# Substitutions in a minibinder against a DUF952 protein

The target is a DUF952 domain-containing protein from Actinomycetota.

Target sequence: MGVVTIHHLALRADWDGALQAGEYRVSTLGRTLDEVGFIHCSRDMAQLRGVHAAFYTAVAEPLLVLDIAPAGLDVRVEDGFPHLYGPLPLSAVTAVRPFTP

Starting binder sequence: SSTEEKFRILEKIVDYLAELAGGDRGKNLKKAFEKFRKEHPNATREEFEEFRGILFWIFYALYRDFSPEERERLRRLFEEAKKILAQ

Predicted complex (target, then binder):
């Protein structure tokens, strides 16, 4: 995944928890890195919006988009989606934005 | 395999995941599939694989909530879909 930014759709509460813990370890919908084996990401915003539309529209909690610089991270593209095998260090998060549909 | 066969295997997965997810989450998944079918009636292999990837993402998201029998049934459906979409 060269230097192209990838994205992660996060619950605000999970991001706030990561700020306290020093790293982000949530894969998707509250499932942990340990439970899933990787952190689920999106290659671009169109892909992220597709995931949101398919499964996240019932989520009432505030959602954020984490922009991630993948350099130095173990990111593997599987089934068309970037999967981060390991915790997301906060230093790799280049922006945190409110998700809007 | 035909385009309709590809839609049919994905629909089987959609229907079962929607049943297991329940409520609005299940309804939204079905709507997402119908939108995909409407917008991509001649979907490419890449477009089919993208949608299967979203379904597999949902399987991962809900994995611990499924029974062993439900996991095995989904695994078989995803394997069948992989074979059909590769044709």
């Amino acid at each position: 995944m060269g230097v192209v930014t990838i994205h992660h759709l996060a619950l605000r509460a999970d991001w706030d928890g990561a700020l306290q813990a020093g790293e982000y370890r949530v894969s998707t919908l509250g499932r942990t890195l340990d439970e899933v084996g990787f952190i689920h990401c999106s290659r671009d915003m169109a892909q992220l919006r597709g995931v949101h539309a398919a499964f996240y529209t019932a989520v009432a909690e505030p959602l954020l988009v984490l922009d991630i610089a993948p350099a130095g991270l173990d990111v593997r593209v599987e089934d068309g989606f970037p999967h981060l095998y390991g915790p997301l260090p906060l230093s790799a998060v280049t922006a945190v934005r409110p998700f809007t549909p | 395999s035909s385009t309709e066969e590809k839609f049919r295997i994905l629909e089987k997965i959609v229907d079962y995941l929607a049943e297991l997810a329940g409520g609005d989450r299940g309804k939204n998944l079905k709507k997402a599939f119908e939108k995909f079918r409407k917008e991509h009636p001649n979907a490419t292999r890449e477009e089919f694989e993208e949608f299967r990837g979203i379904l597999f993402w949902i399987f991962y998201a809900l994995y611990r909530d499924f029974s062993p029998e439900e996991r095995e049934r989904l695994r078989r459906l995803f394997e069948e879909a992989k074979k059909i979409l590769a044709q």

All structures and binding outcomes here are computer predictions, not measurements.

## Gly53 to Leu and Ile54 to Val

Q: What happens to binding if we change the binder's Gly53 to Leu and Ile54 to Val?

A: Predicted binding gets weaker, so the starting design stays. In the binder's third helix, Gly53 grazes the target's Asp79 and Phe81, while Ile54 rests on the target's Gly50. The variant cannot be placed reliably. Leucine may crowd a tight spot, or valine may be too short to pack well.

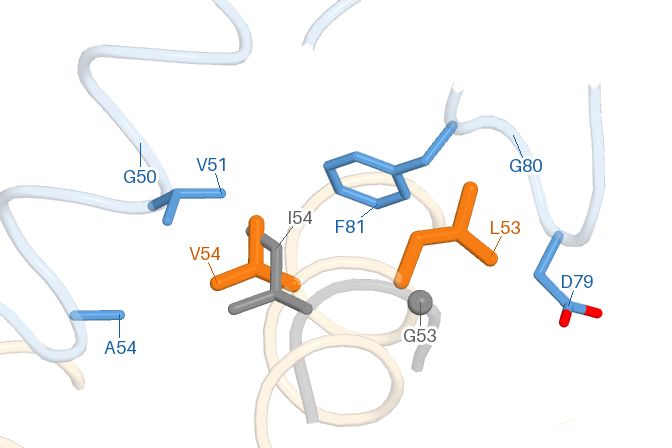
Gly53 to Leu and Ile54 to Val, with old side chains gray, new ones orange, and target residues, including Gly50, Asp79 and Phe81, blue. Each close-up shows one of several predicted models, with close polar atoms joined by dashes; the text counts only contacts that most of the models share.

## Arg52 to Leu, Gly53 to Lys and Ile54 to Met

Q: Do Arg52 to Leu, Gly53 to Lys and Ile54 to Met give a stronger binder, a weaker one, or no change?

A: A much weaker one, by prediction, with no dependable bound structure. Leucine cannot keep Arg52's salt bridge to the target's Asp79, and a long side chain again replaces Gly53. Any of the three substitutions could be responsible.

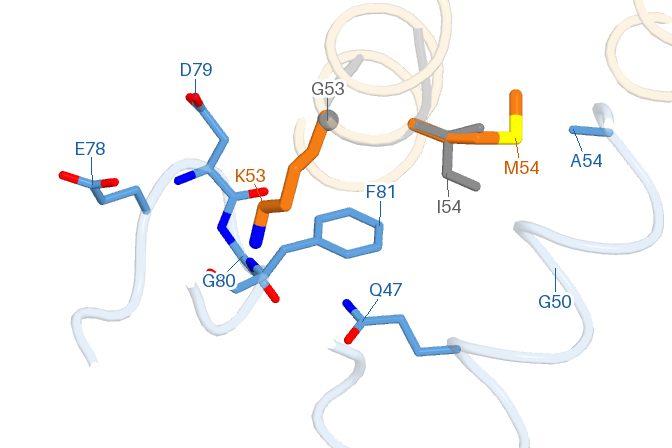
Gly53 to Lys and Ile54 to Met, overlaid on the earlier pose, near the target's Gly50, Asp79 and Phe81.

## Trp57 to Tyr

Q: Should I expect Trp57 to Tyr to leave binding intact, or change it?

A: Expect a change for the better. Tryptophan hydrogen-bonds to the target's Thr28 and lies against Thr28, His40 and Val51. Tyrosine keeps that packing, adds the target's Tyr56 and Phe81, and moves its hydrogen bond to Tyr56. A smaller ring tipped with a hydroxyl seems to suit this partly polar pocket. This becomes the best design so far.

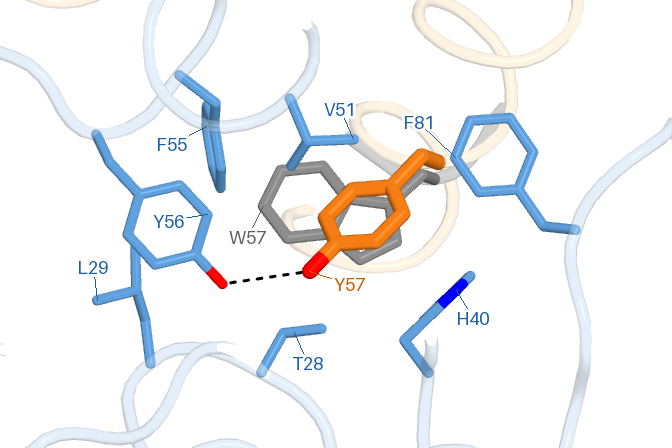
Trp57 to Tyr among the target's Thr28, His40, Val51, Tyr56 and Phe81.

## Ala61 to Leu

Q: Ala61 to Leu would impair recognition of the target. True?

A: True, predicted recognition is badly impaired, so alanine stays. Ala61 touches the target's Phe55, and its backbone hydrogen-bonds to the target's Arg31. Such a close approach may leave no room for leucine, though the variant's placement is too uncertain to show a clash.

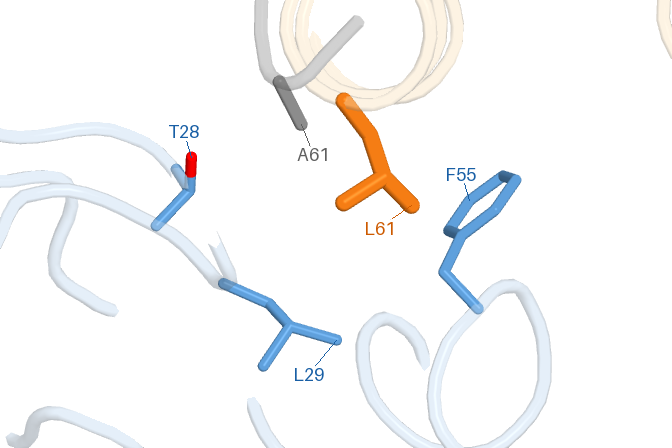
Ala61 to Leu beside the target's Thr28, Leu29 and Phe55.

## Glu50 to Arg and Ile58 to Tyr

Q: What's the likely effect of Glu50 to Arg with Ile58 to Tyr?

A: Likely a large loss in binding, and no convincing complex emerges. Glu50 forms a salt bridge with the target's Arg43 and a hydrogen bond with its Gln47, so arginine would bring two positive charges together. Tyrosine may also be too bulky where Ile58 meets the target's Ala54 and Phe55.

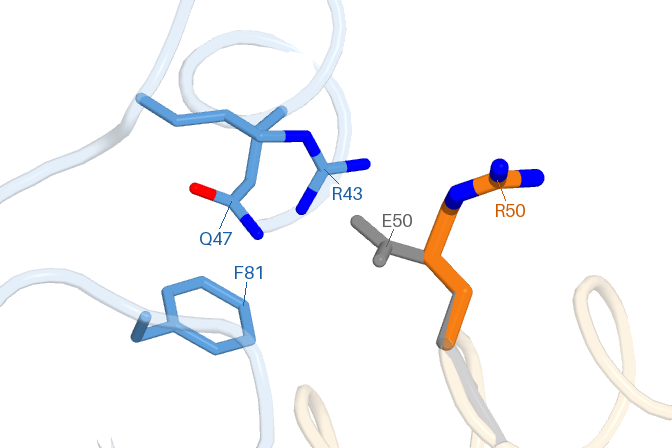
Glu50 to Arg, overlaid on the earlier pose, near the target's Arg43 and Gln47.

## Asn28 to Gln

Q: What happens to binding if we go with Asn28 to Gln?

A: It is predicted to weaken, and the substitution is dropped. In the binder's second helix, glutamine keeps asparagine's hydrogen bond to the target's Thr57 and adds packing against Ala54, Phe55 and Thr57. Elsewhere, the binder's Tyr60 gains a contact, but its Ile54, Ile58 and Ala61 lose packing, which may outweigh the gains.

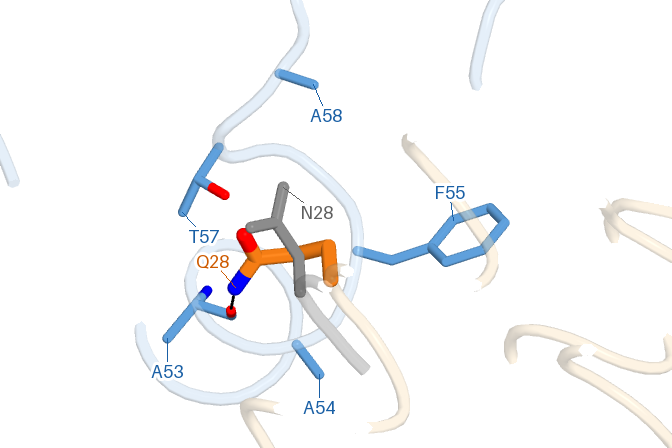
Asn28 to Gln beside the target's Ala54, Phe55 and Thr57.

## Asp24 to Ala, Tyr57 to Trp and Arg64 to Leu

Q: Stronger, weaker or unchanged: where does a binder with Asp24 to Ala, Tyr57 to Trp and Arg64 to Leu belong?

A: Far weaker in the prediction, without a trustworthy docked position. The variant undoes the helpful tyrosine and removes Arg64's salt bridge to the target's Glu35. Asp24 only brushes the target's Ala58, but its part in the loss cannot be separated.

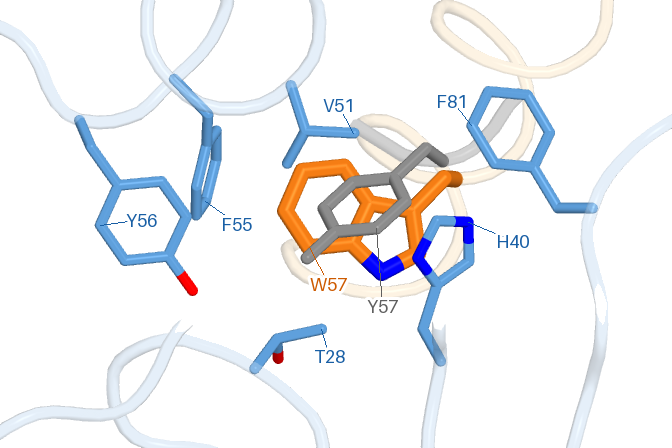
Tyr57 to Trp among the target's Thr28, His40 and Tyr56.

## Glu50 to Asp, Arg52 to Tyr and Tyr63 to Arg

Q: Should I expect Glu50 to Asp, Arg52 to Tyr and Tyr63 to Arg to preserve binding, or change it?

A: Expect an improvement, and all three carry forward. The shorter Asp50 keeps the bonds to the target's Arg43 and Gln47 and also nestles against Gln47. Tyr52 gives up the salt bridge to the target's Asp79, and neither residue at binder position 63 makes steady contact.

Meanwhile, the binder's Tyr57 switches its hydrogen bond from the target's Tyr56 to Ser27, and the binder's Ile54 reaches the target's Phe55. The interface appears to resettle, but no single substitution can take the credit.

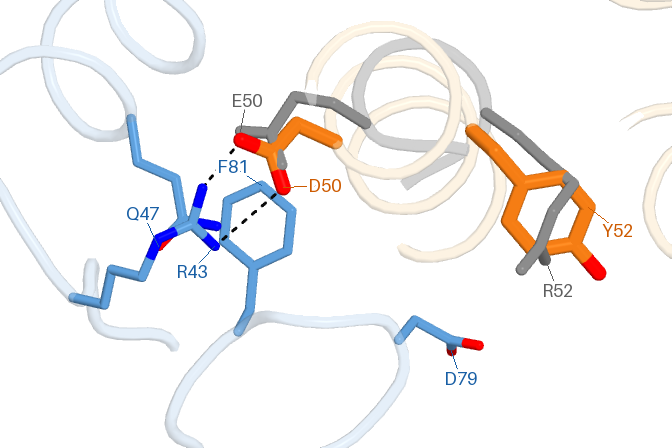
Glu50 to Asp and Arg52 to Tyr with the target's Arg43, Gln47 and Asp79.

## Glu46 to Leu, Asp50 to Thr and Arg63 to Tyr

Q: Glu46 to Leu, Asp50 to Thr and Arg63 to Tyr would impair recognition. True?

A: True, modelled recognition suffers greatly, leaving no reliable binding mode. Glu46 and Asp50 both form salt bridges with the target's Arg43, which neutral replacements cannot do. That is a plausible cause, although restoring Tyr63 may contribute too.

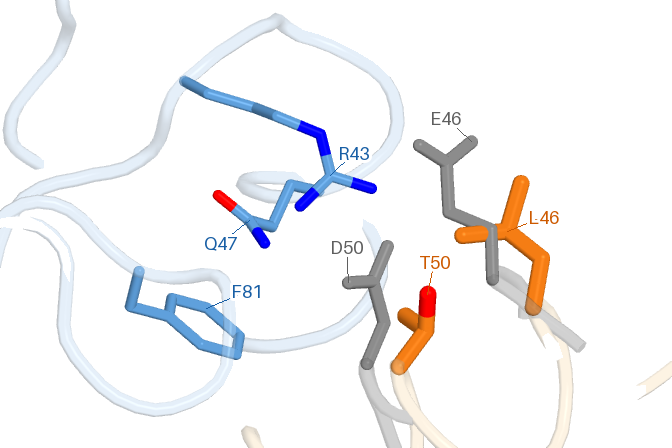
Glu46 to Leu and Asp50 to Thr near the target's Arg43 and Gln47.

## Glu46 to Phe and Arg63 to Pro

Q: What's the likely effect of Glu46 to Phe with Arg63 to Pro?

A: Likely a steep loss in binding, with the binder's placement uncertain. Phenylalanine removes a salt bridge to the target's Arg43. Arg63 has no lasting target contact, but proline lacks the backbone hydrogen that helical bonding needs and may distort the third helix.

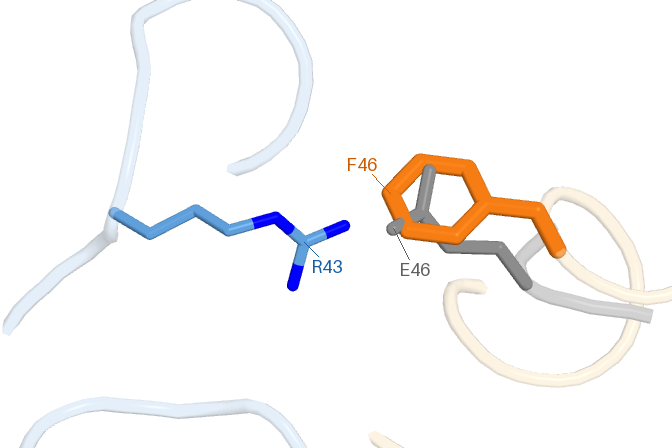
Glu46 to Phe beside the target's Arg43.

## Asn28 to Gln

Q: What happens if we go with Asn28 to Gln now that the binder has Asp50, Tyr52 and Arg63?

A: Predicted binding improves, making this the best design so far. Here Asn28 only skims the target's Ala53, Thr57 and Ala58. Glutamine, one carbon longer, hydrogen-bonds to the target's Thr57 and to the backbone of Ala54 and Phe55, packing against both.

This time the binder's Ile54 and Tyr57 also gain packing, on the target's Val51 and Val36 respectively. The same substitution hurts in the earlier design, so the extra reach probably pays only when the rest of the binder sits suitably.

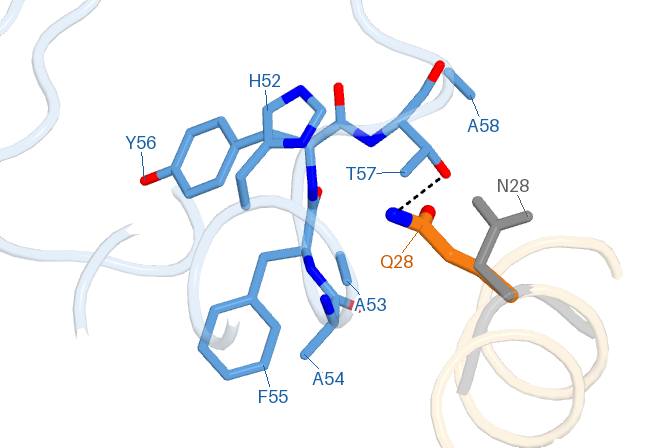
Asn28 to Gln along the target's His52 to Ala58 stretch.

## Arg64 to Pro

Q: Which bin fits Arg64 to Pro: stronger binder, weaker binder, or no change?

A: Weaker binder, by a wide predicted margin. Neither residue holds a steady target contact in this design, so contacts do not explain it. Proline probably disturbs the helix between the binder's Ala61 and Asp65, which face the target's Arg31.

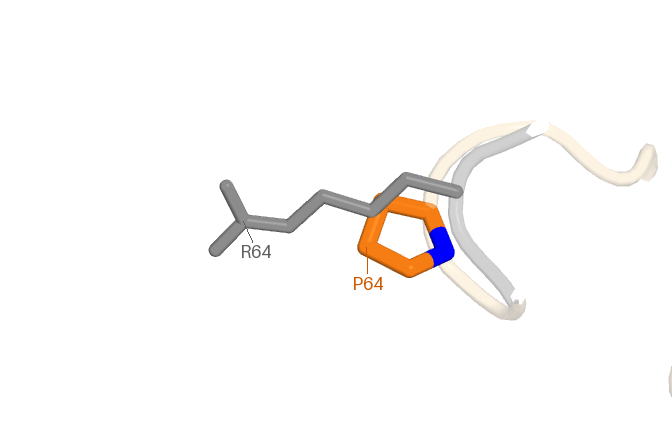
Arg64 to Pro, with no target residue close enough to draw.

## Ala21 to Met and Phe78 to Leu

Q: Should I expect Ala21 to Met and Phe78 to Leu to leave binding intact, or change it?

A: Expect stronger binding, and both are kept. These positions, in the binder's first and fourth helices, make no steady target contact before or after. The binder's Gln28 gains hydrogen bonds to the backbone of the target's Tyr56 and Thr57, while Ile54 loses touch with the target's Val51. The effect seems indirect, perhaps through repacking of the binder's helices.

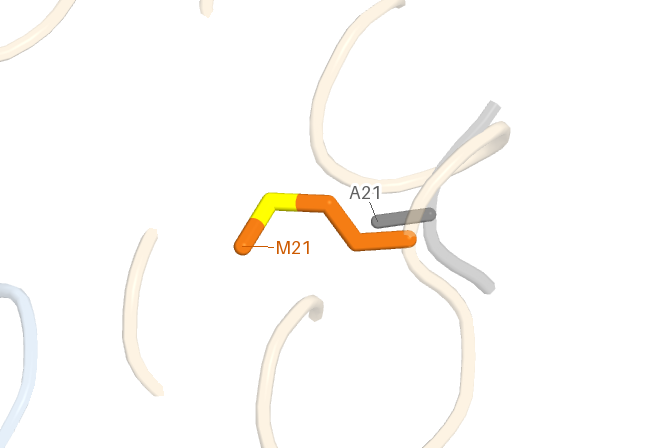
Ala21 to Met, with no target residue near enough to show.

## Tyr57 to Phe, Tyr60 to Asp and Ala61 to Gly

Q: Tyr57 to Phe, Tyr60 to Asp and Ala61 to Gly would impair recognition. True?

A: True, and the predicted loss is large. Phe57 still fills its pocket but, lacking the hydroxyl, loses the hydrogen bonds to the target's Ser27 and Thr28 backbone. Asp60 gives up Tyr60's packing against the target's hydrophobic Val36 and Phe38. Gly61 keeps the backbone bond to the target's Arg31 but may loosen the helix. All three could contribute.

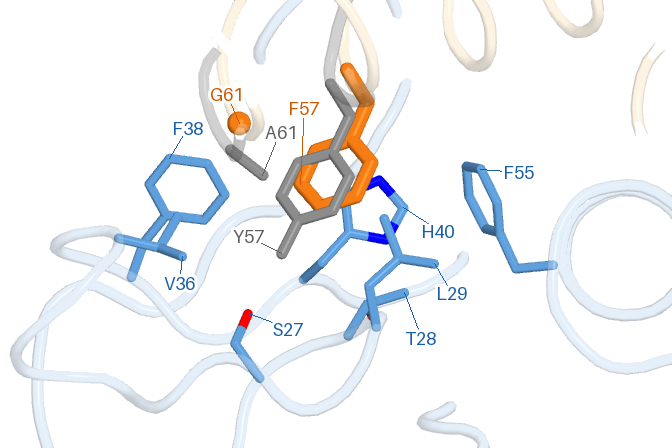
Tyr57 to Phe and Ala61 to Gly near the target's Ser27, Thr28, Leu29 and Phe38.

## Asp50 to Glu and Tyr57 to Trp

Q: What's the likely effect of Asp50 to Glu with Tyr57 to Trp?

A: Likely a large loss in binding. Glu50 still pairs with the target's Arg43 but loses the hydrogen bond to Gln47, and Trp57 loses those to the target's Ser27 and Thr28. The binder's Gln28 also surrenders backbone bonds, suggesting that the larger side chains nudge the binder out of position.

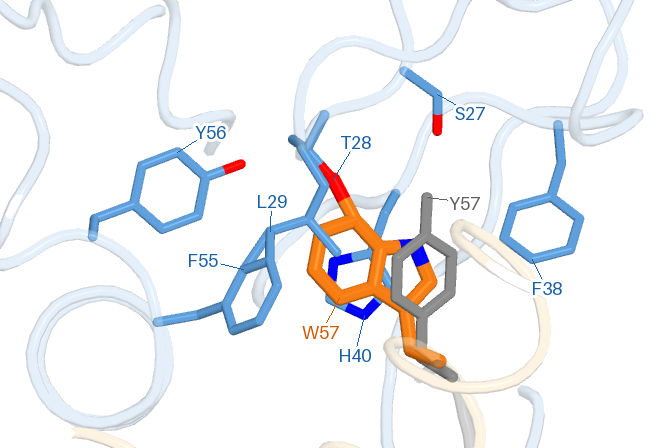
Tyr57 to Trp among the target's Ser27, Thr28, Phe38 and His40.

## Arg25 to Glu

Q: What happens to binding if we go with Arg25 to Glu?

A: Nothing really; predicted binding is roughly unchanged, and arginine stays. Arg25 lies near the target's Arg31, a like charge, whereas glutamate makes no steady contact. Any relief from repulsion may be offset by losses elsewhere, including the bond between the binder's Ala61 backbone and the target's Arg31.

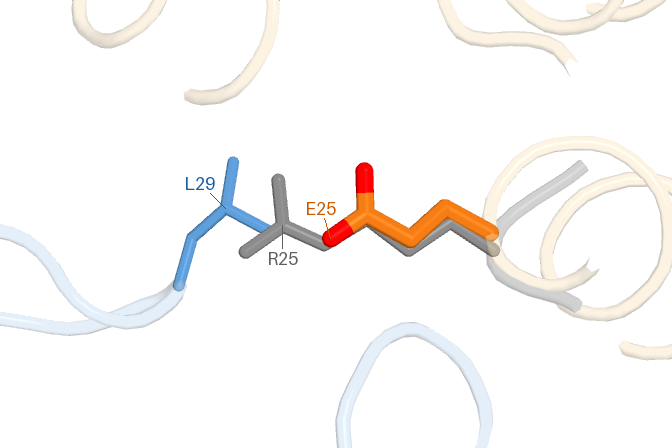
Arg25 to Glu near the target's Leu29.

## Arg63 to Tyr

Q: Does Arg63 to Tyr make a stronger binder, a weaker one, or no difference?

A: A far weaker one, as modelled. Neither side chain steadily touches the target, so direct contacts offer no explanation. Some contacts appear elsewhere, but the binder's Gln28 loses hydrogen bonds to the backbone of the target's Phe55, Tyr56 and Ala58. Arg63 may support the binding arrangement indirectly.

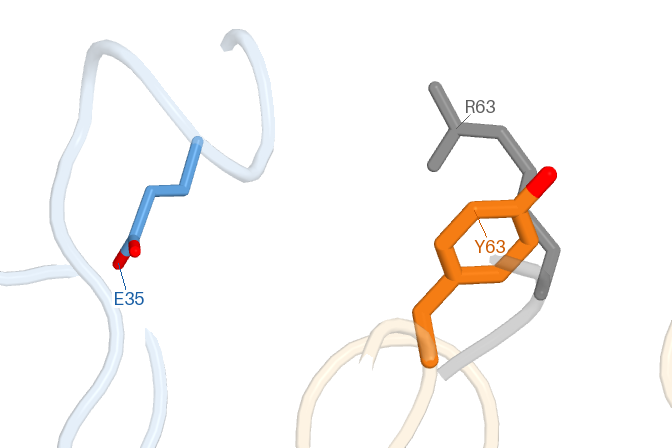
Arg63 to Tyr with the target's Glu35.

## Asp50 to Trp

Q: Should I expect Asp50 to Trp to leave binding intact, or change it?

A: Expect a sharp change for the worse. Tryptophan leans on the target's Gly50 but forfeits the salt bridge to Arg43 and the hydrogen bond to Gln47. The binder's Gln28 loses backbone bonds too. New packing apparently cannot replace these polar interactions.

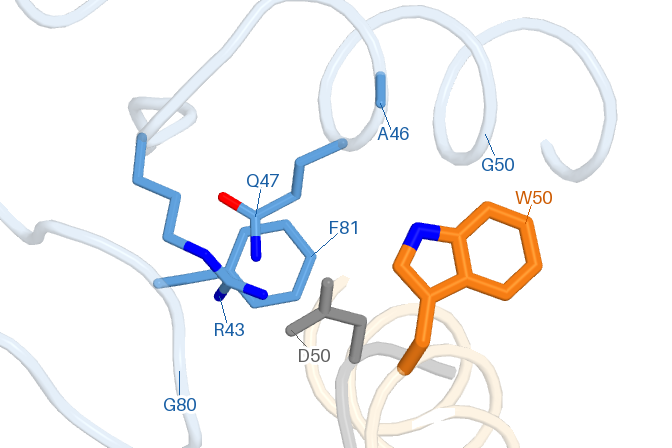
Asp50 to Trp near the target's Arg43, Gln47 and Gly50.

## What this target wants from a binder

The best design overall carries Ala21 to Met, Asn28 to Gln, Glu50 to Asp, Arg52 to Tyr, Trp57 to Tyr, Tyr63 to Arg and Phe78 to Leu. It is predicted to bind far better than the start, with a confidently modelled interface.

Final binder sequence: SSTEEKFRILEKIVDYLAELMGGDRGKQLKKAFEKFRKEHPNATREEFEDFYGILFYIFYALRRDFSPEERERLRRLLEEAKKILAQ

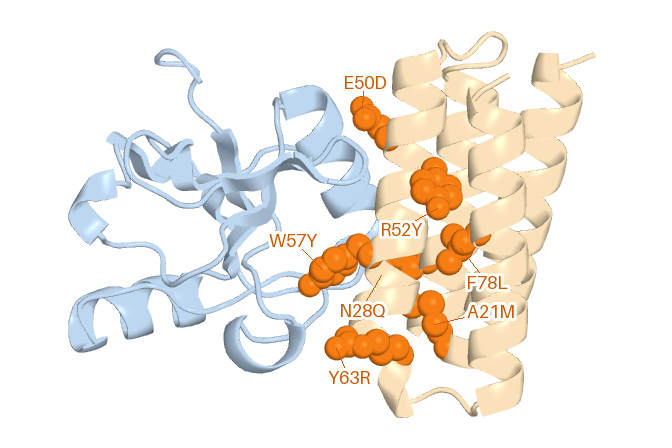
The whole final complex, with the target pale blue, the binder pale orange, and side chains that differ from the start as orange spheres.

The predictions favor a third helix that combines polar anchors with close hydrophobic packing. Tyrosine at binder position 57 supplies both, bonding to the target's Ser27 and Thr28 while lying against Phe38, His40 and Phe55. Acidic Glu46 and Asp50 meet the target's Arg43. The binder's Ile54, Ile58, Tyr60 and Leu62 cover hydrophobic surface, and its Asp65 and Lys82 pair with the target's Arg31 and Asp79, though none of these six is tested alone.

On the second helix, glutamine at position 28 is favored for reaching the target's backbone from Ala54 to Ala58, with a benefit that appears only after the substitutions at binder positions 50, 52 and 63. Arg63 is preferred to tyrosine despite having no steady target contact.

The predictions disfavor tryptophan at binder positions 50 or 57, leucine at 61, and proline in the third helix. Less certainly, since the evidence comes from combined substitutions, they also argue against bulk at 53 and against removing the acid at 46.